The target was FabG, a bacterial 3-oxoacyl-[acyl-carrier-protein] reductase that takes part in fatty acid synthesis. The site consisted mainly of one face of a helix, with a neighboring strand and nearby loops.

Target sequence: MTTANKTALVTGASRGIGRAIAERLARDGFTVVVNYAGNKASADETVLAIKNNGGNAVAIQADVSSESDVTRLFAEAKAIHNQLDVVVHSAGIMPMVKITPAGLAEFDKIISTNLRGAFMVLANAAESLQEGGRIIALSTSVIAKSFPAYGPYIASKAGVEGLVHVLANELRGRNITVNAVAPGPTGTDLFPER

The binder was a 115-residue nanobody, with the starting sequence: QVQLVESGGGLVQAGGSLRLSCAASGFTVSNYYMAWYRQAPGKEREWVAAIEQNKGTTKYADSVKGRFTISRDNAKNTVYLQMNSLKPEDTAVYYCYVISLEQYWGQGTQVTVSA

This is the structural model for those sequences.
């Protein structure tokens, strides 16, 4: 089994779960695009860790809440080996927001990044992937927990699961899989303690 | 050894035009995704335009659509950015960019648009 000249894109890969996934895909032989939004130093550390273990990686800046950034991210990711084989959507934010009128601005930020961003990443992945490709979107086990101040976050991740199920059906017959994976809470920057 | 050398920057009045050039060596420009980015003082570097490998499909940031044109001359191994109807907001250092297993940047060329 060979992954020579195969490319994987991991959004939000500079730290936490996204970094761990990027490192695993690199050990499996993929050239990994380490996407980050604002922390170049952390993304460079992830790239260095991969290269020090004999893998290949490139850090590409993109804010998944930006349509033009997502379009560019996919164009640049595909340019590396002229193909894109795996997309893992890990980028997201989780500010604590109670359901009150004062929380609307933070709600909008969470929806823009976590749900609208996921839509754009999933849509571009569906357009860009090779036959036999895989799309994985990170969800959360917190959906079933109904914790106070997790309302907008839970809503965004439930929406992502809905998008994933629909996209899997839309791609039927193209030999591309679409899955939502709900990792448990971790001590990573993506899932800060309350 | 990959090298990107930008030229063609300068001072121009608003409404004017400039053509930036990026002379490439160490690779064939038509085989790679090539782009122009820019960085204004105190701002993040932003993507401006790109030309895709092989077919040469072009893409533009919304802020420059209809005013800027990216192109390439394969015989000269050079990528161009034709900038028309320039605005003071276009003032920036413009960088040529290519990506493969590594990202490569040129040294940049200054464009200054006066009111």
């Amino acid at each position: 089994m060979t992954t020579a000249n195969k490319t994987a894109l991991v959004t939000g890969a500079s730290r936490g779960i996204g970094r761990a996934i990027a490192e695993r895909l690199a050990r499996d032989g993929f050239t990994v695009v380490v996407n980050y939004a604002g922390n170049k130093a952390s993304a460079d550390e992830t790239v260095l860790a991969i290269k020090n273990n004999g893998g290949n990686a490139v850090a590409i800046q993109a804010d998944v809440s930006s349509e033009s950034d997502v379009t560019r991210l996919f164009a640049e990711a595909k340019a590396i080996h002229n193909q894109l084989d795996v997309v893992v959507h890990s980028a997201g934010i989780m500010p604590m927001v109670k359901i009150t009128p004062a929380g609307l601005a933070e709600f909008d930020k969470i929806i823009s990044t976590n749900l609208r961003g996921a839509f754009m990443v999933l849509a571009n992945a569906a357009e860009s992937l090779q036959e036999g490709g895989r799309i994985i979107a990170l969800s959360t086990s917190v959906i079933a927990k109904s914790f106070p101040a997790y309302g907008p976050y839970i809503a965004s991740k439930a929406g992502v699961e809905g998008l994933v199920h629909v996209l899997a059906n839309e791609l039927r017959g193209r030999n591309i899989t679409v899955n939502a994976v709900a990792p448990g809470p971790t001590g990573t920057d993506l899932f800060p303690e309350r | 050894q990959v090298q990107l050398v930008e030229s063609g920057g300068g001072l121009v009045q608003a409404g004017g035009s400039l053509r930036l050039s990026c002379a490439a060596s160490g690779f064939t420009v038509s085989n790679y995704y090539m782009a122009w980015y820019r960085q204004a003082p105190g701002k993040e570097r932003e993507w401006v335009a790109a030309i895709e490998q092989n077919k040469g499909t072009t893409k533009y940031a919304d802020s420059v659509k209809g005013r800027f044109t990216i192109s390439r001359d394969n015989a000269k191994n050079t990528v161009y950015l034709q900038m028309n109807s320039l605005k003071p907001e276009d003032t920036a250092v413009y960088y040529c960019y290519v990506i493969s297993l590594e990202q490569y940047w040129g040294q940049g060329t200054q464009v200054t648009v006066s009111a």

All structures and outcomes described here were computed, by predicting each complex and assessing its interface, and none was measured. Numbering is sequential along each chain and follows no antibody scheme.

In the starting model, binder Tyr37 and Tyr97 hydrogen-bonded to Glu76 on the target helix. Binder Tyr33 lay against target Ala75, Glu76 and Ala79, and binder Trp47 against target Arg72. The CDR3 residues Ile99, Leu101 and Gln103 together covered target Val58, Ile60, Ile80 and His81. Each candidate was made from, and compared with, the best design so far, called the baseline. All mutations were in the binder.

The first candidate, p.Ile99Tyr/p.Ser100Arg, came out far behind in the prediction. Ile99 had rested on target Ile60 and Ile80, while Ser100 only grazed Val58 and Ile80. The variant could not be placed reliably. Two larger, more polar side chains may have fitted this hydrophobic patch poorly, but their effects could not be separated.

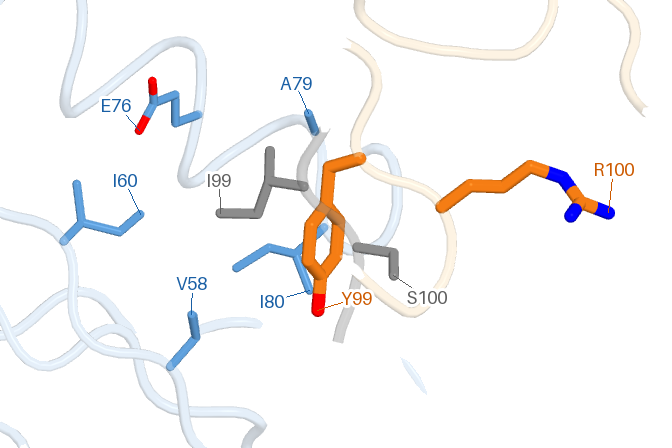
The p.Ile99Tyr/p.Ser100Arg mutations near target Val58, Ile60 and Ile80, with old side chains in gray, new ones in orange and target residues in blue. Only one of the repeated predictions is pictured each time, with dashes for its possible hydrogen bonds; the description keeps to bonds found in a majority of the models.

The calculation strongly disfavored p.Tyr33Phe/p.Ser100Val. In CDR1, Phe33 kept the tyrosine's contacts, whereas Val100 had no consistent partner. The binder shifted, bringing its Trp47 against target Ser68 and its Lys59 against target Ala75. These added contacts did not explain the setback.

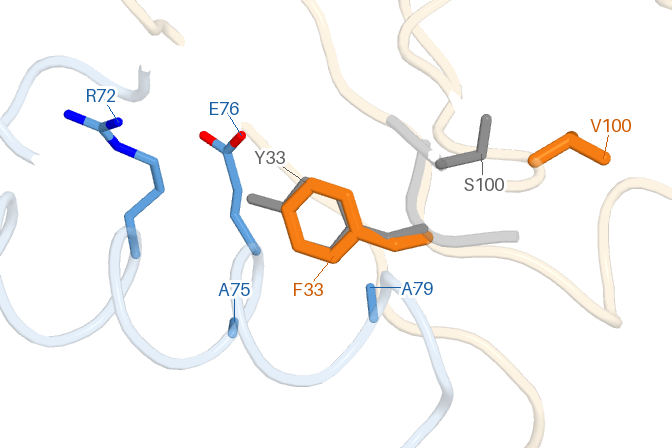
The p.Tyr33Phe/p.Ser100Val mutations with target Arg72, Ala75, Glu76 and Ala79.

The pair p.Ile99Val/p.Leu101Phe was predicted to destabilize the complex greatly. It shortened the side chain lying on target Ile60 and Ile80 and enlarged the one lying on target His81. No dependable arrangement emerged to show whether either change, or only the combination, was responsible.

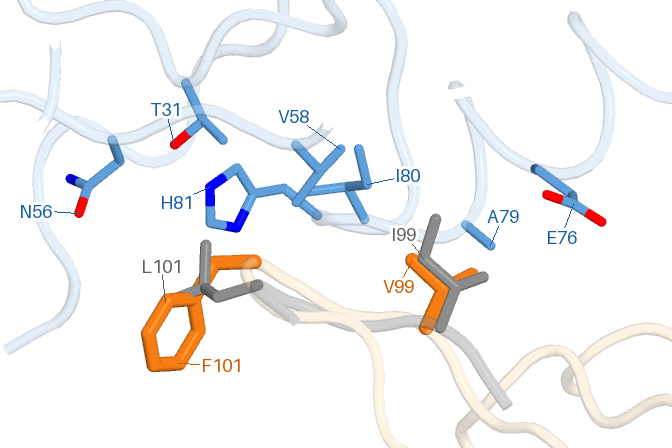
The p.Ile99Val/p.Leu101Phe mutations near target Val58, Ile80 and His81.

The single mutation p.Tyr33Asp came out far behind in the prediction, leaving the binder's position uncertain. A short carboxylate replaced the ring that had covered target Ala75, Glu76 and Ala79. This probably sacrificed nonpolar packing while placing a negative charge beside the target's glutamate.

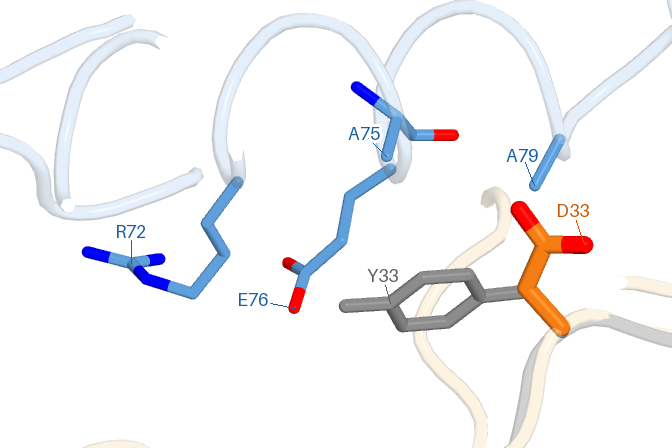
The p.Tyr33Asp variant laid onto the earlier design's pose, with target Arg72, Ala75, Glu76 and Ala79.

In CDR3, p.Tyr97Met was disfavored by the calculation. Tyr97 had both leaned on target Glu76 and hydrogen-bonded to it, but methionine, which has no hydroxyl to offer, hardly reached it. Binder Gln103 left target Val58 and formed a hydrogen bond to Glu76, apparently an inadequate replacement.

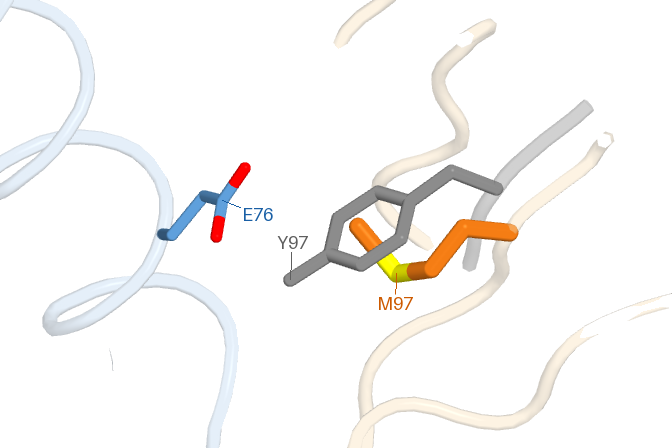
The p.Tyr97Met mutation beside target Glu76.

The candidate p.Ser30Arg/p.Ser100Thr came out about level in the prediction. Position 30 made no lasting target contact as serine or arginine, and Thr100 merely brushed target Ile80. Neither side chain seemed to contribute much, and the starting design remained the baseline.

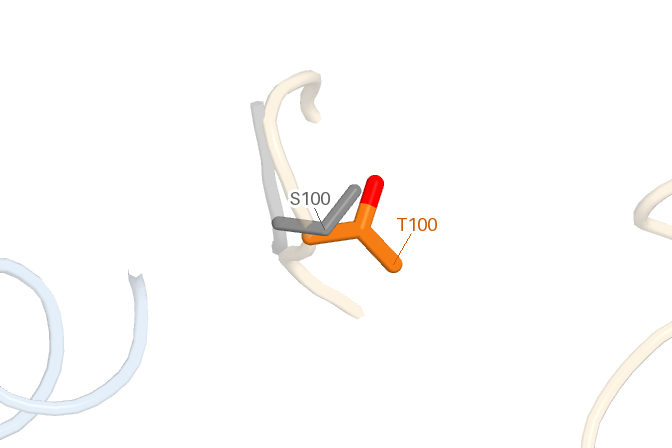
The p.Ser100Thr mutation, with no target residue near enough to be drawn.

On its own, p.Tyr33Phe was predicted to stabilize the complex, and it became the baseline. The ring still covered target Ala75, Glu76 and Ala79. Binder Trp47 gained contact with target Ser68, and binder Glu52 and Lys59 with target Ala75. Removing the hydroxyl may have let the binder settle more closely against this alanine-rich face. The result also implicated Val100, at least alongside Phe33, in the earlier double mutant's setback.

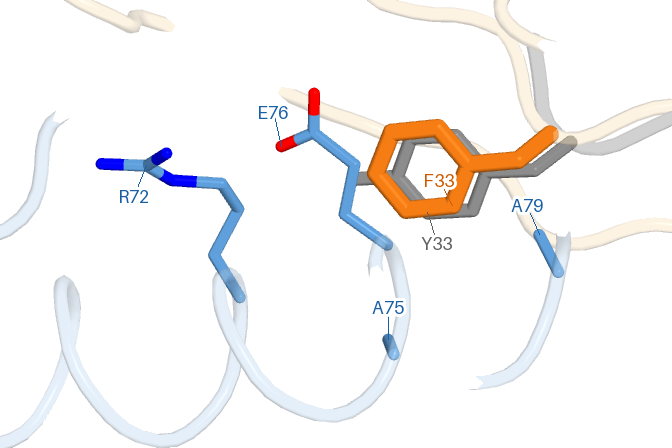
The p.Tyr33Phe mutation with target Arg72, Ala75, Glu76 and Ala79.

With p.Tyr97Ser, the design fell far behind in the prediction and had no well-defined placement. Serine retained a hydroxyl but was probably too short to deliver it to target Glu76, and it lacked the ring that had lain against that residue.

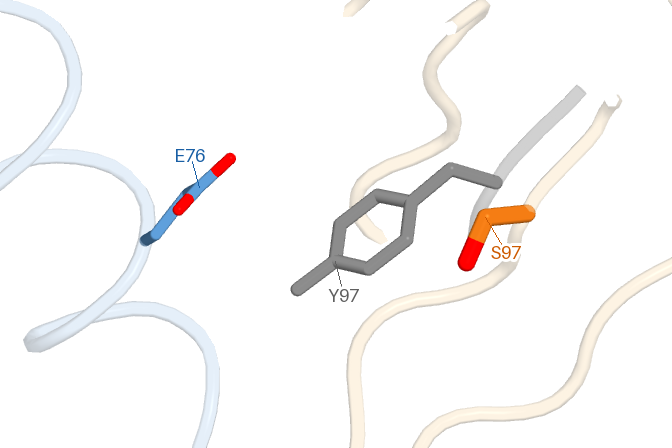
The p.Tyr97Ser mutation beside target Glu76.

The pair p.Ser100Ala/p.Leu101Phe left predicted stability essentially unchanged and was not retained. Ala100 skimmed target Ile80, as serine had. Phe101 rested on target His81, whereas the baseline's leucine only grazed Thr31, Ile80 and His81. A ring was thus tolerated here, without evident benefit.

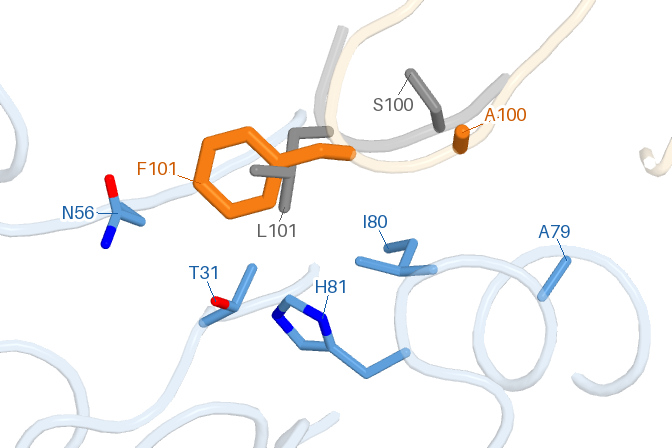
The p.Ser100Ala/p.Leu101Phe mutations near target Thr31, Ile80 and His81.

The mutation p.Gln103Phe was strongly disfavored by the calculation. In the baseline, Gln103 lay against target Val58 and hydrogen-bonded to the backbone of Ala59 in the same strand. The variant yielded no trustworthy model, plausibly because a phenyl side chain was bulkier and could not satisfy a polar backbone group.

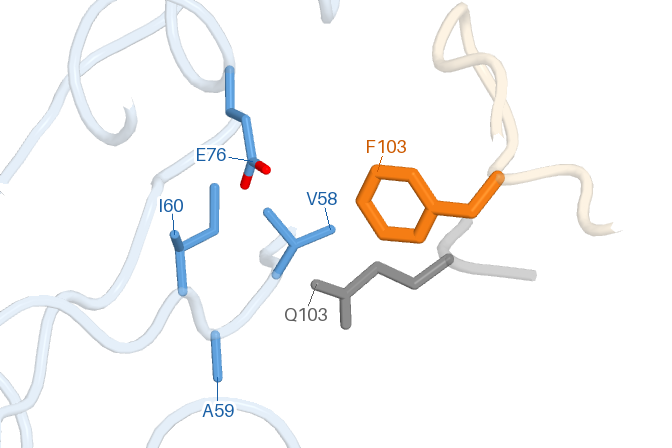
The p.Gln103Phe mutation with target Val58, Ala59, Ile60 and Glu76.

The calculation was roughly indifferent to p.Ile99Val, so isoleucine stayed. Ile99 had packed against target Glu76 and Ile80 in this baseline, and valine, one carbon smaller, touched both only lightly. Val99 and Phe101 had now each been tolerated, so their earlier setback may have depended on their combination or on the Tyr33 background.

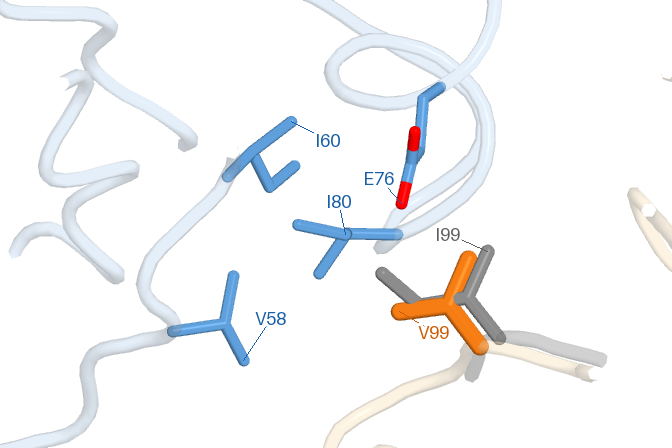
The p.Ile99Val mutation with target Val58, Ile60, Glu76 and Ile80.

The candidate p.Lys59Asn/p.Leu101Ala came out ahead in the prediction, and both mutations joined Phe33 in the baseline. In CDR2, Lys59 had stretched over target Thr71, Arg72 and Ala75. Asn59 instead sat against target Ser68 and hydrogen-bonded to its backbone. Ala101 made only glancing contacts, and binder Ile99 lost its packing against target Glu76. The new hydrogen bond and the removal of a positive charge near Arg72 were plausible benefits, although the comparison isolated neither mutation.

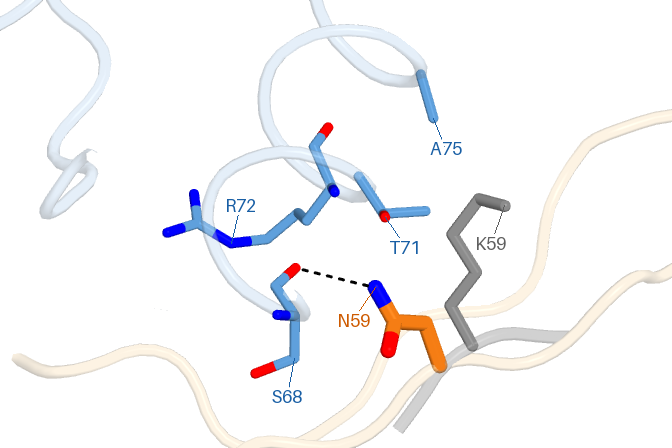
The p.Lys59Asn mutation with target Ser68, Thr71, Arg72 and Ala75.

The double reversion p.Phe33Tyr/p.Asn59Lys was predicted to destabilize the complex greatly. Tyr33 gained contact with target Ala79 and a hydrogen bond to Glu76, but Lys59 lost the bond to target Ser68 and scarcely reached Thr71. Binder Trp47 and Glu52 also lost their respective contacts with target Ser68 and Ala75. One local hydrogen bond apparently could not offset these wider losses, and Ala101 alone did not preserve the baseline's advantage.

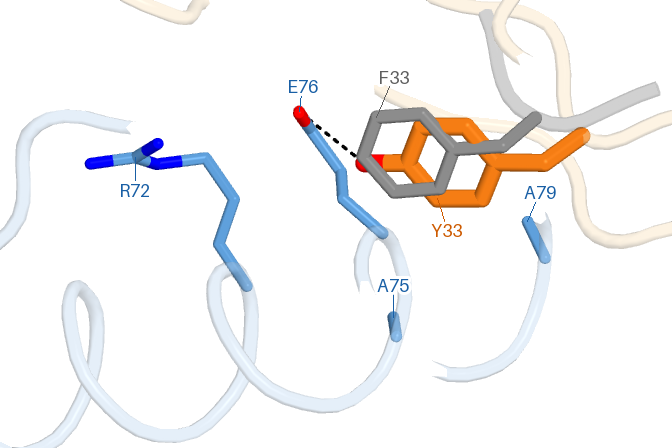
The p.Phe33Tyr mutation with target Arg72, Ala75, Glu76 and Ala79.

The combination p.Glu52Met/p.Ile99His came out far behind in the prediction and could not be positioned with confidence. Glu52 had rested on target Ala75, and Ile99 on target Ile80. Histidine, like tyrosine before it, may have suited the aliphatic patch poorly, but both had been introduced alongside another mutation.

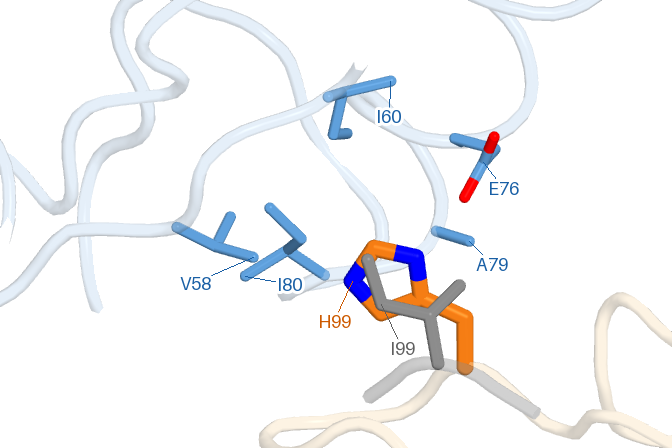
The p.Ile99His mutation near target Val58, Ile60 and Ile80.

The calculation disfavored p.Tyr97Phe. The ring still lay against target Glu76, but the hydrogen bond disappeared. Because only the hydroxyl had been removed, this was direct support for the value of that bond. The same chemical change had been favored at position 33, where the starting tyrosine made no hydrogen bond to the target.

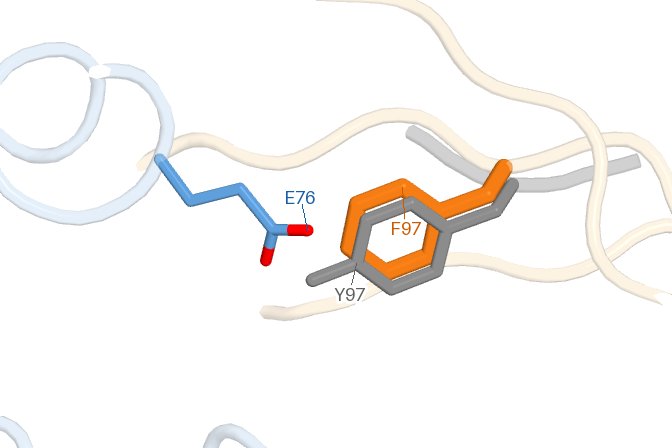
The p.Tyr97Phe mutation beside target Glu76.

For p.Glu52Ala/p.Tyr97Leu, a large destabilization of the complex was predicted, with no reliable binding geometry. Leucine could not reproduce the hydrogen bond to target Glu76, and alanine offered less surface to target Ala75. Either loss could have contributed.

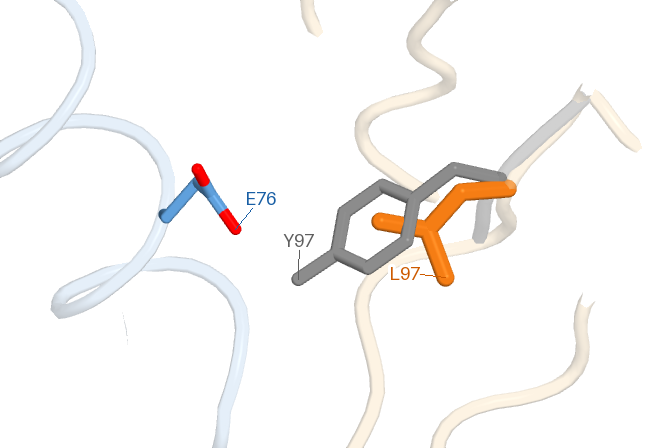
The p.Tyr97Leu mutation beside target Glu76, with the variant laid onto the earlier design's pose.

The pair p.Glu52Arg/p.Tyr97Asn was strongly disfavored by the calculation, and its contacts remained unresolved. Asparagine could donate a hydrogen bond but probably lacked tyrosine's reach toward target Glu76. Arginine added bulk and reversed the charge beside target Ala75, and its share of the effect was unknown.

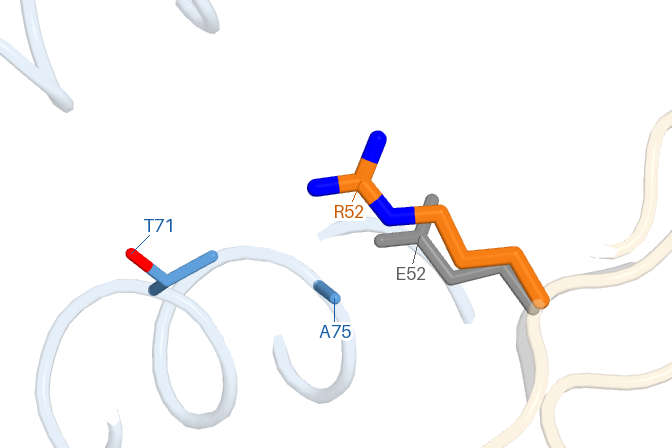
The p.Glu52Arg mutation near target Thr71 and Ala75, with the variant laid onto the earlier design's pose.

The best design overall carried p.Tyr33Phe/p.Lys59Asn/p.Leu101Ala. It came out far ahead of the starting nanobody in the prediction, and its interface was modelled with confidence.

Final sequence: QVQLVESGGGLVQAGGSLRLSCAASGFTVSNYFMAWYRQAPGKEREWVAAIEQNKGTTNYADSVKGRFTISRDNAKNTVYLQMNSLKPEDTAVYYCYVISAEQYWGQGTQVTVSA

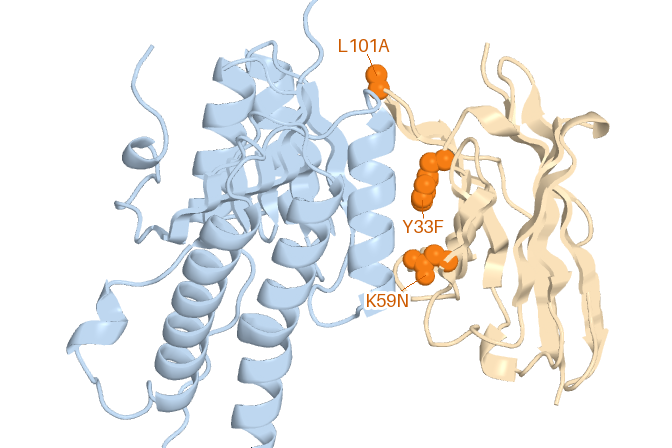
The whole final complex, with the target in pale blue, the binder in pale orange and the side chains that differ from the start as orange spheres.

The predictions favored a binder that supplied hydrogen bonds to target Glu76 and covered the nonpolar surface around it. Binder Tyr37 and Tyr97 provided those bonds, and every candidate that replaced Tyr97 fell behind, suggesting a need for both its ring and its hydroxyl. At binder position 33, over target Ala75 and Glu76, phenylalanine was preferred to tyrosine. Position 99 accepted a branched aliphatic residue, isoleucine or in one background valine, next to target Ile80.

On either side of this center, the favored design used amide residues to bond to the target backbone: Gln103 to Ala59, and Asn59, which arrived together with Ala101, to Ser68. Binder Trp47, Tyr60 and Asp62 also met target Ser68, although these, like Tyr37, were never varied. Binder positions 30 and 101 appeared more permissive. The predictions argued against aspartate at 33, phenylalanine at 103 and valine at 100 and, less certainly because the mutations came in pairs, against polar rings at 99 or replacement of Glu52.